Changing a nanobody against a tail assembly chaperone

The target is a tail assembly chaperone, or possibly one domain of it. Its site is a mostly helical surface mixing greasy and charged side chains, and the binder is a nanobody. Nothing here comes from a binding experiment: structures and outcomes alike are computer predictions.

Target: MTDQPVTEAQPGPKYPHVYVQLTGQDGNAFMVMGLVQRALREAGASKEELDAYLAESMSGDYENLLRVAASWVEVG

Starting nanobody: QVQLQESGGGLVQAGGSLRLSCTYSGQLDDDYLHGWFRQAPGKERETVATIAGRTGMTQYADAVKGRFTISRDNAKDTVYLEMNSLKPEDTAVYYCASLDLAVSRPLPINWGQGTQVTVSS

Structure prediction before any mutation:
């Protein structure tokens, strides 16, 4: 996958070809972070990216966790 | 393989304190999420606090910020929840949990059996 750097706030997710089904309404925070983390890792995200995802997800409340998930991958 | 053993629950007066402990067995590395959840009667289970194994970053539910502290003792593979200024609303079964981020799906969250915390007014 040859990505061009995105240096500004993107309208879409950083990994737009990665899809994560978040089936439970409030699926607990572990499931959301776990599913997105694994999808990013399987898509080849670096350890630095994986750590950044977790840091962003844990920087706020549950609504932030969902917003961060959608900023990294396509969510359903 | 990973087994969780909780301790520290009980009955306490409002304004009091408790410390919950969760000891992990097996092989834990830094690619785990650890945390505490709670479920009050008639309510959905909710996240109380989480800690990332590698970074030590923590996250708290708004209802417990400033009163509860999650921490990890890496040498003992133990995660703690220090609960201060307890309120009757904190009454719930508290569960410790871990999730291994390094393995492929479908690895479920590892849950403890739960420990009752009851805060009387």
């Amino acid at each position: 996958m040859t990505d061009q750097p995105v240096t500004e706030a993107q309208p879409g997710p950083k990994y737009p070809h990665v899809y994560v089904q978040l089936t439970g309404q409030d699926g607990n925070a572990f499931m959301v972070m776990g599913l997105v983390q694994r999808a990013l890792r399987e898509a080849g995200a670096s350890k630095e990216e994986l750590d950044a995802y977790l840091a962003e997800s844990m920087s706020g409340d549950y609504e932030n966790l969902l917003r961060v998930a959608a900023s990294w991958v396509e969510v359903g | 393989q990973v087994q969780l053993q909780e301790s520290g629950g009980g009955l306490v007066q409002a304004g009091g304190s408790l410390r919950l402990s969760c000891t992990y067995s097996g092989q834990l590395d830094d690619d785990y999420l650890h945390g505490w959840f709670r479920q009050a009667p008639g309510k959905e289970r909710e996240t109380v606090a989480t800690i990332a194994g590698r970074t030590g970053m923590t996250q708290y539910a708004d209802a417990v910020k400033g009163r509860f502290t999650i921490s990890r003792d890496n040498a003992k593979d133990t995660v703690y929840l220090e609960m201060n200024s307890l309120k009757p609303e904190d009454t719930a079964v508290y569960y410790c949990a871990s999730l291994d981020l390094a393995v492929s799906r479908p690895l479920p969250i590892n849950w403890g059996q739960g420990t009752q915390v009851t805060v009387s007014s």

Numbering runs sequentially along each chain, not by an antibody scheme. At the start, binder Leu33 in CDR1, Phe37 in the framework, Thr50 in CDR2, and Leu99 and Ile109 in CDR3 gather around target Phe30. CDR2 also covers target Met58, while CDR3 reaches target Gln37 and Arg41. Changes are always to the binder, and each mutant is compared with the parent, the best design so far.

Q: What is the predicted effect on binding of serine in place of Ala102, threonine in place of Ser104 and glutamate in place of Arg105?

A: No meaningful shift, so the parent stays. In CDR3, Ser102 keeps the backbone hydrogen bond to target Arg41. Thr104 gains one to target Arg38, while Glu105 loses a faint contact with it.

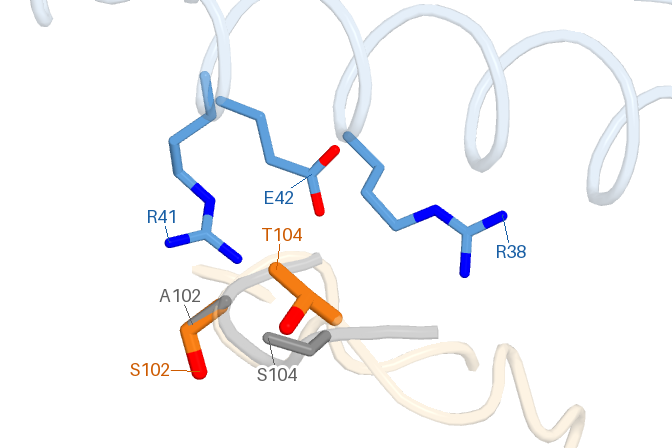
Ser102 and Thr104 with target Arg38, Arg41 and Glu42; close-ups show old side chains in gray, new ones in orange and target residues in blue. Only one of the repeated predictions is pictured each time, with dashes for its possible hydrogen bonds; the text goes by what most predictions agree on, which may be fewer bonds.

Q: With glycine in place of Leu33, glutamate in place of Leu101, histidine in place of Arg105 and isoleucine in place of Leu107, does predicted binding go down?

A: Yes, and the parent stays. The mutant cannot be placed reliably. Leu33 lies against target Phe30 and Met33, and Leu101 against target Gln37 and Leu54, so losing greasy cover is a plausible cause.

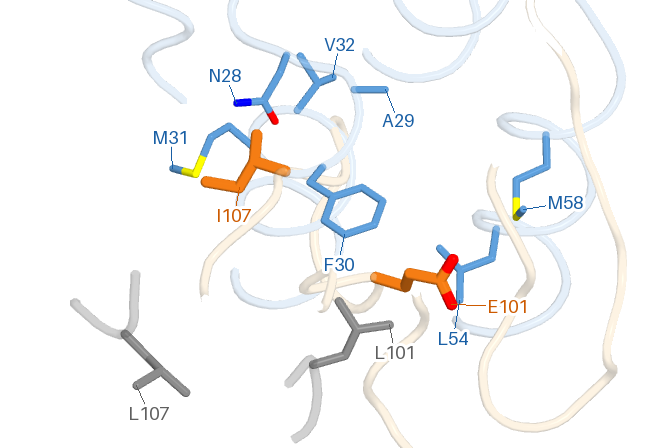
Glu101 and Ile107, overlaid on the parent's pose, with target Phe30, Met31, Leu54 and Met58.

Q: True or false: with tyrosine in place of Leu33, glutamate in place of Ile51 and arginine in place of Leu107, predicted binding falls below the parent's.

A: True, far below, and the mutant is dropped. Its pose is uncertain. Tyrosine may crowd target Phe30, and charges replace greasy residues that skim target Met58 and Arg38.

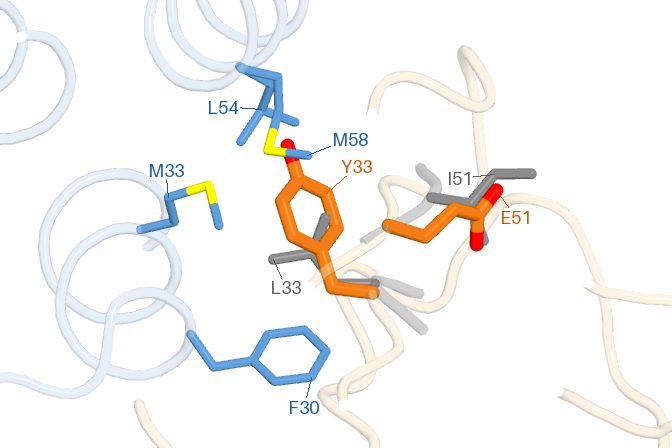
Tyr33 and Glu51 with target Phe30, Met33, Leu54 and Met58.

Q: Is methionine in place of His34, with threonine in place of Ser104, a predicted gain, a loss or neutral?

A: Neutral, so neither is kept. Position 34 in CDR1 only brushes target Phe30 either way. Thr104 again makes a backbone hydrogen bond to target Arg38, without evident benefit.

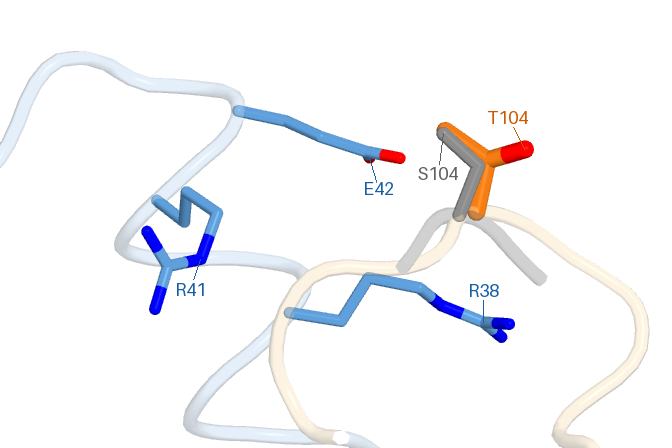
Thr104 with target Arg38, Arg41 and Glu42.

Q: What happens to predicted binding with arginine in place of Asp31 and leucine in place of Ala52?

A: It hardly moves, and the parent stays. Position 31 in CDR1 has no lasting contact before or after. In CDR2, Leu52 reaches target Leu54 as well as Met58, but the extra contact brings this mutant no clear gain.

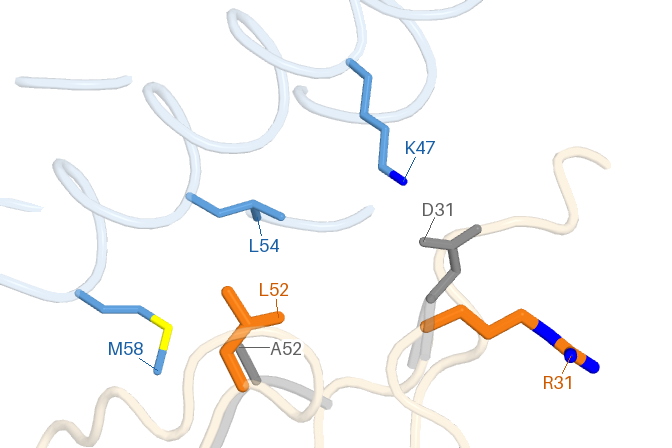
Arg31 and Leu52 with target Lys47, Leu54 and Met58.

Q: With tyrosine in place of Leu33, glutamate in place of Asp100, tyrosine in place of Leu101 and leucine in place of Ala102, is binding expected to weaken?

A: Yes, greatly, so all are discarded. No dependable pose emerges. Rigid rings may fit poorly where the leucines meet target Phe30 and Gln37, though the other changes could contribute.

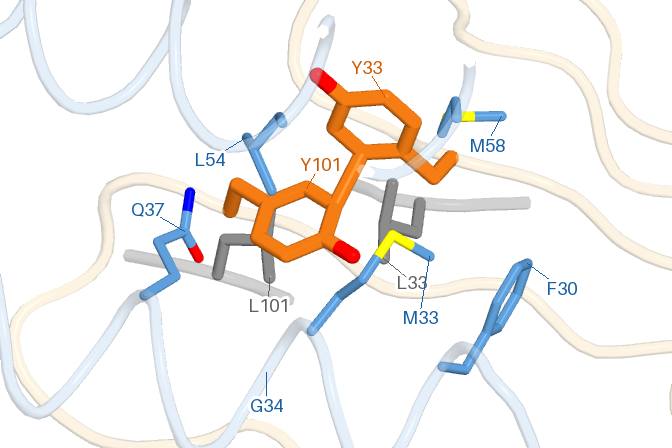
Tyr33 and Tyr101 with target Phe30, Met33, Gln37 and Leu54.

Q: True or false: methionine in place of His34, leucine in place of Met57, serine in place of Ala102 and threonine in place of Ser104 lower predicted binding.

A: False; it improves, and this mutant becomes the parent. In CDR2, Leu57 keeps methionine's contact with target Ala55 and adds Met58. Met34, Ser102 and Thr104 touch only lightly, and position 102 loses its hydrogen bond. Leu57 is a plausible contributor, but is not tested alone.

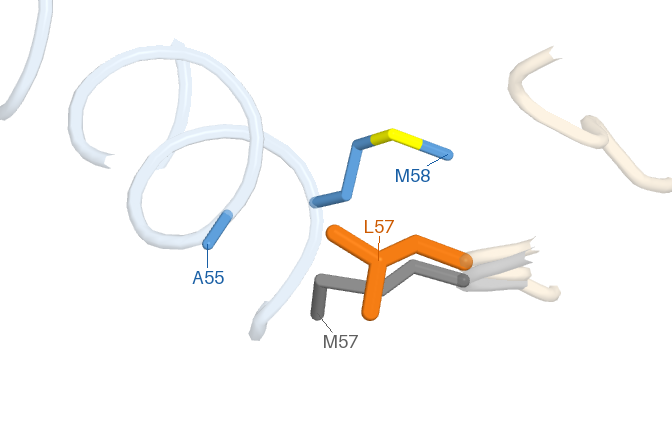
Leu57 with target Ala55 and Met58.

Q: How would you label the prediction for asparagine in place of Thr58, aspartate in place of Thr104 and tyrosine in place of Pro106: gain, loss or neutral?

A: Loss, and the parent stays. Position 58 still grazes target Met58, the other two still graze target Arg38, and binder Leu101 even gains contact with target Leu54. These contacts do not explain the decline.

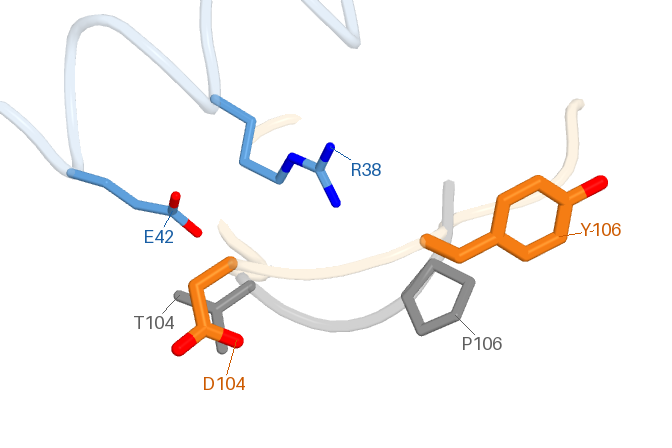
Asp104 and Tyr106 with target Arg38 and Glu42.

Q: What is the predicted outcome of leucine in place of Ala52, aspartate in place of Pro106 and lysine in place of Pro108?

A: An improvement, and all three carry forward. Leu52 again spans target Leu54 and Met58, while Asp106 skims target Arg38 and Lys108 makes no lasting contact. Binder Val103 gains a backbone hydrogen bond to target Arg41, although binder Asp31 loses its salt bridge there and Ala97 leaves target Phe30. Since Leu52 also appears in a neutral mutant, replacing the prolines may help by letting CDR3 resettle.

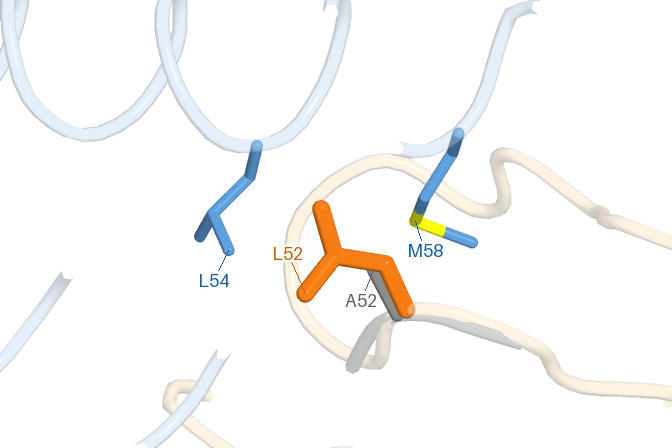
Leu52 with target Leu54 and Met58.

Q: Does predicted binding drop with arginine in place of Leu57, alanine in place of Ser98 and glutamate in place of Leu101?

A: Yes, sharply, so the parent stays. Arg57 keeps target Ala55 but loses Met58, and position 98 still just brushes target Phe30. Glu101 gives up leucine's contact with target Gln37 and its backbone hydrogen bonds to Gln37 and Arg41, merely skimming Arg38. Binder Val103 loses its bond too. Charge seems a poor substitute for these leucines.

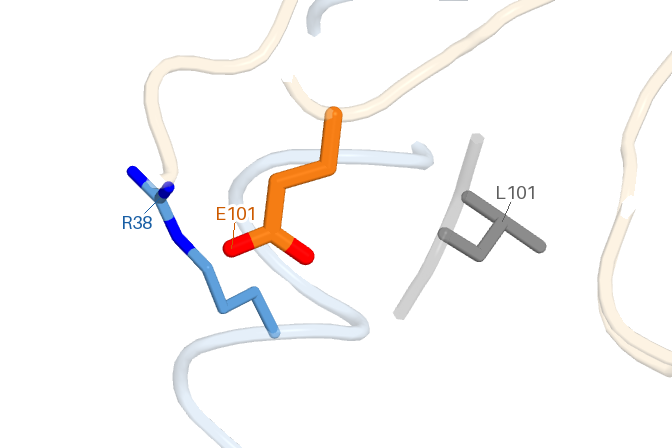
Glu101 with target Arg38, the parent overlaid on the mutant's pose.

Q: True or false: with glycine in place of Leu57 and serine in place of Arg105, the mutant is expected to bind less well than the parent.

A: True, and it is set aside. Ser105 preserves the backbone hydrogen bond to target Arg38. Glycine, lacking a side chain, loses target Ala55 and scarcely reaches Met58, making it the likelier cause.

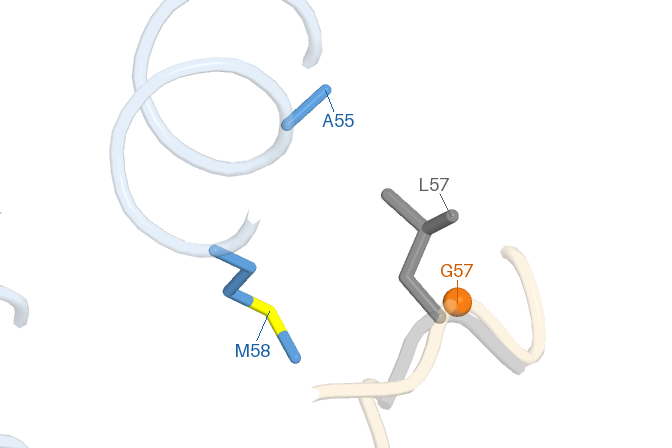
Gly57 with target Ala55 and Met58.

Q: Gain, loss or neutral: what is predicted for glutamate in place of Arg54, glutamine in place of both Thr58 and Thr104, and leucine in place of Ile109?

A: Loss, so none is kept. In CDR2, Arg54 forms a salt bridge with target Asp51 while lying against the like-charged Lys47. Glu54 pairs with Lys47 but sits near Asp51, trading one repulsion for another. The glutamines touch lightly and Leu109 still covers target Phe30 and Met31, leaving the cause unclear.

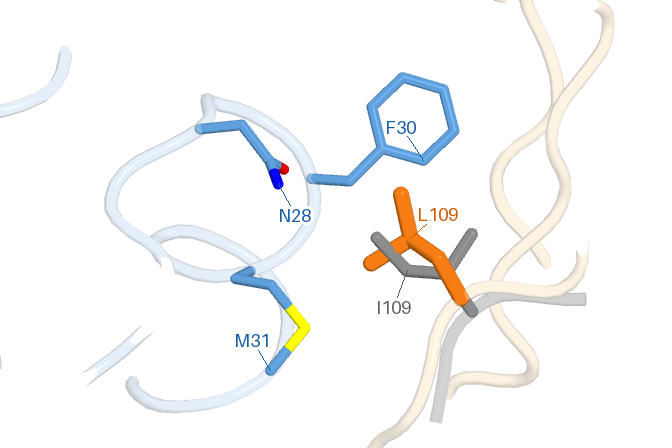
Leu109 with target Asn28, Phe30 and Met31.

Q: What does the prediction show for lysine in place of Leu33, methionine in place of Leu101, and tyrosine in place of both Arg105 and Asp106?

A: A reduction, and the parent stays. Lys33 retains target Phe30 and Met33 and hydrogen bonds to Gln37, Met101 spreads over target Gly34, Gln37 and Arg38, and binder Asp29 and Asp31 gain salt bridges to target Arg41. But positions 101, 103 and 105 lose backbone hydrogen bonds to target Gln37, Arg41 and Arg38 respectively. Those losses, or a charge beside Phe30, may outweigh the additions.

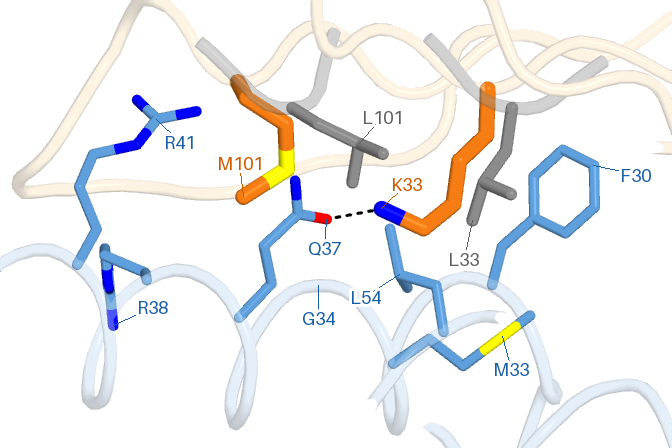
Lys33 and Met101 with target Phe30, Met33, Gln37, Arg38 and Arg41.

Q: With arginine in place of Asp31 and leucine in place of Gly53, does predicted binding go down?

A: No, it goes up, and this mutant becomes the parent. Neither new residue holds a contact, and Asp31's salt bridge to target Lys47 disappears. Binder Arg54 now rests against target Asp51, so the benefit may be indirect, through loop shape.

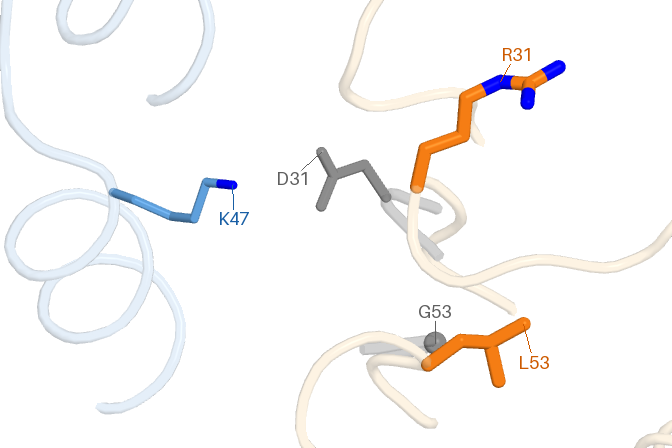
Arg31 and Leu53 with target Lys47.

Q: True or false: arginine in place of Gly35, valine in place of Thr50, aspartate in place of Gln59 and alanine in place of Asp106 weaken predicted binding.

A: True, by a wide margin, so the parent stays. The pose becomes unreliable. Arginine may not fit beside target Phe30, where Thr50 also sits, and shorter aspartate may miss Gln59's hydrogen bonds to the backbone of target Met58 and Gly60.

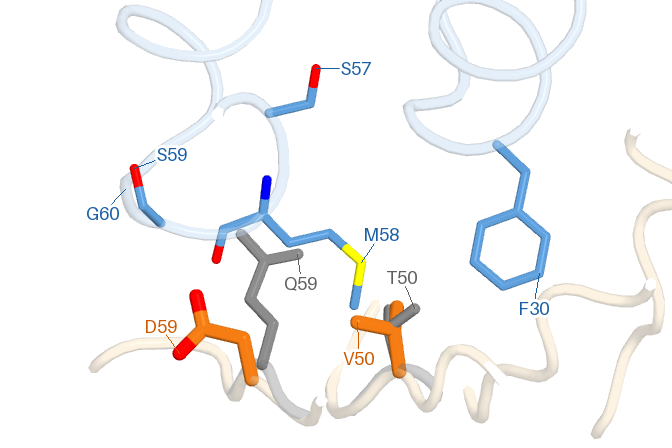
Val50 and Asp59, overlaid on the parent's pose, with target Phe30, Met58 and Gly60.

Q: Would you label asparagine in place of Thr50, with tyrosine in place of Leu101, a predicted gain, a loss or neutral?

A: A large loss, and both are dropped. Asn50 keeps target Phe30 but loses Met58. Tyr101 still meets target Gln37, but its backbone hydrogen bonds vanish, as does binder Val103's, suggesting that the ring displaces CDR3.

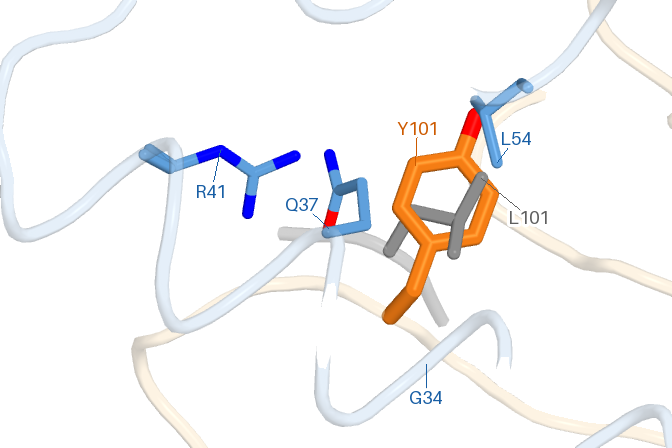
Tyr101 with target Gly34, Gln37, Arg41 and Leu54.

Q: What is the expected effect on binding of asparagine in place of Leu99 and leucine in place of Asp106?

A: A large reduction, so the parent stays. No trustworthy pose is found. Leu99 lies against target Phe30 whereas Asp106 only skims target Arg38, making polar asparagine the stronger suspect.

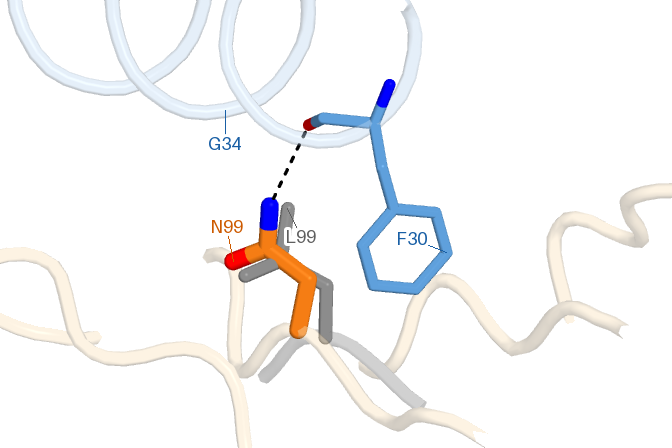
Asn99 with target Phe30 and Gly34.

The best design is therefore the mutant that introduces Arg31 and Leu53, which also carries Met34, Leu52, Leu57, Ser102, Thr104, Asp106 and Lys108. It is predicted to bind far better than the start, with a confidently modelled interface.

Final nanobody: QVQLQESGGGLVQAGGSLRLSCTYSGQLDDRYLMGWFRQAPGKERETVATILLRTGLTQYADAVKGRFTISRDNAKDTVYLEMNSLKPEDTAVYYCASLDLSVTRDLKINWGQGTQVTVSS

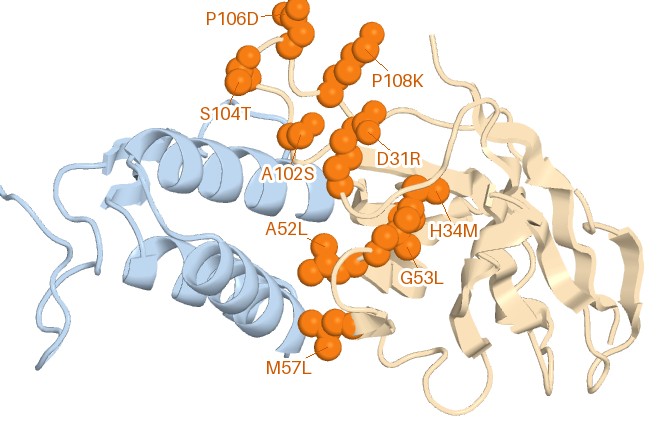
The whole final complex, with the target pale blue, the binder pale orange and side chains that differ from the start as orange spheres.

What does this target want from a binder? The predictions favor mostly nonpolar cover for target Phe30 and Met31, supplied by binder Leu33, Phe37, Leu99, Leu107 and Ile109. They favor leucines at binder positions 52 and 57 over target Leu54, Ala55 and Met58, with Thr50 spanning Phe30 and Met58. Polar anchors complete the interface: binder Arg54 pairs with target Asp51, Gln59 bonds to the target backbone, and Leu101 and Val103 make backbone hydrogen bonds to target Arg41.

Although the changes always come in groups, the predictions argue against glycine, charge or tyrosine at binder position 33, glycine or arginine at 57, asparagine at 50 or 99, and glutamate, tyrosine or methionine at 101. They favor preserving greasy fit and the backbone bonds of CDR3 over simply adding salt bridges.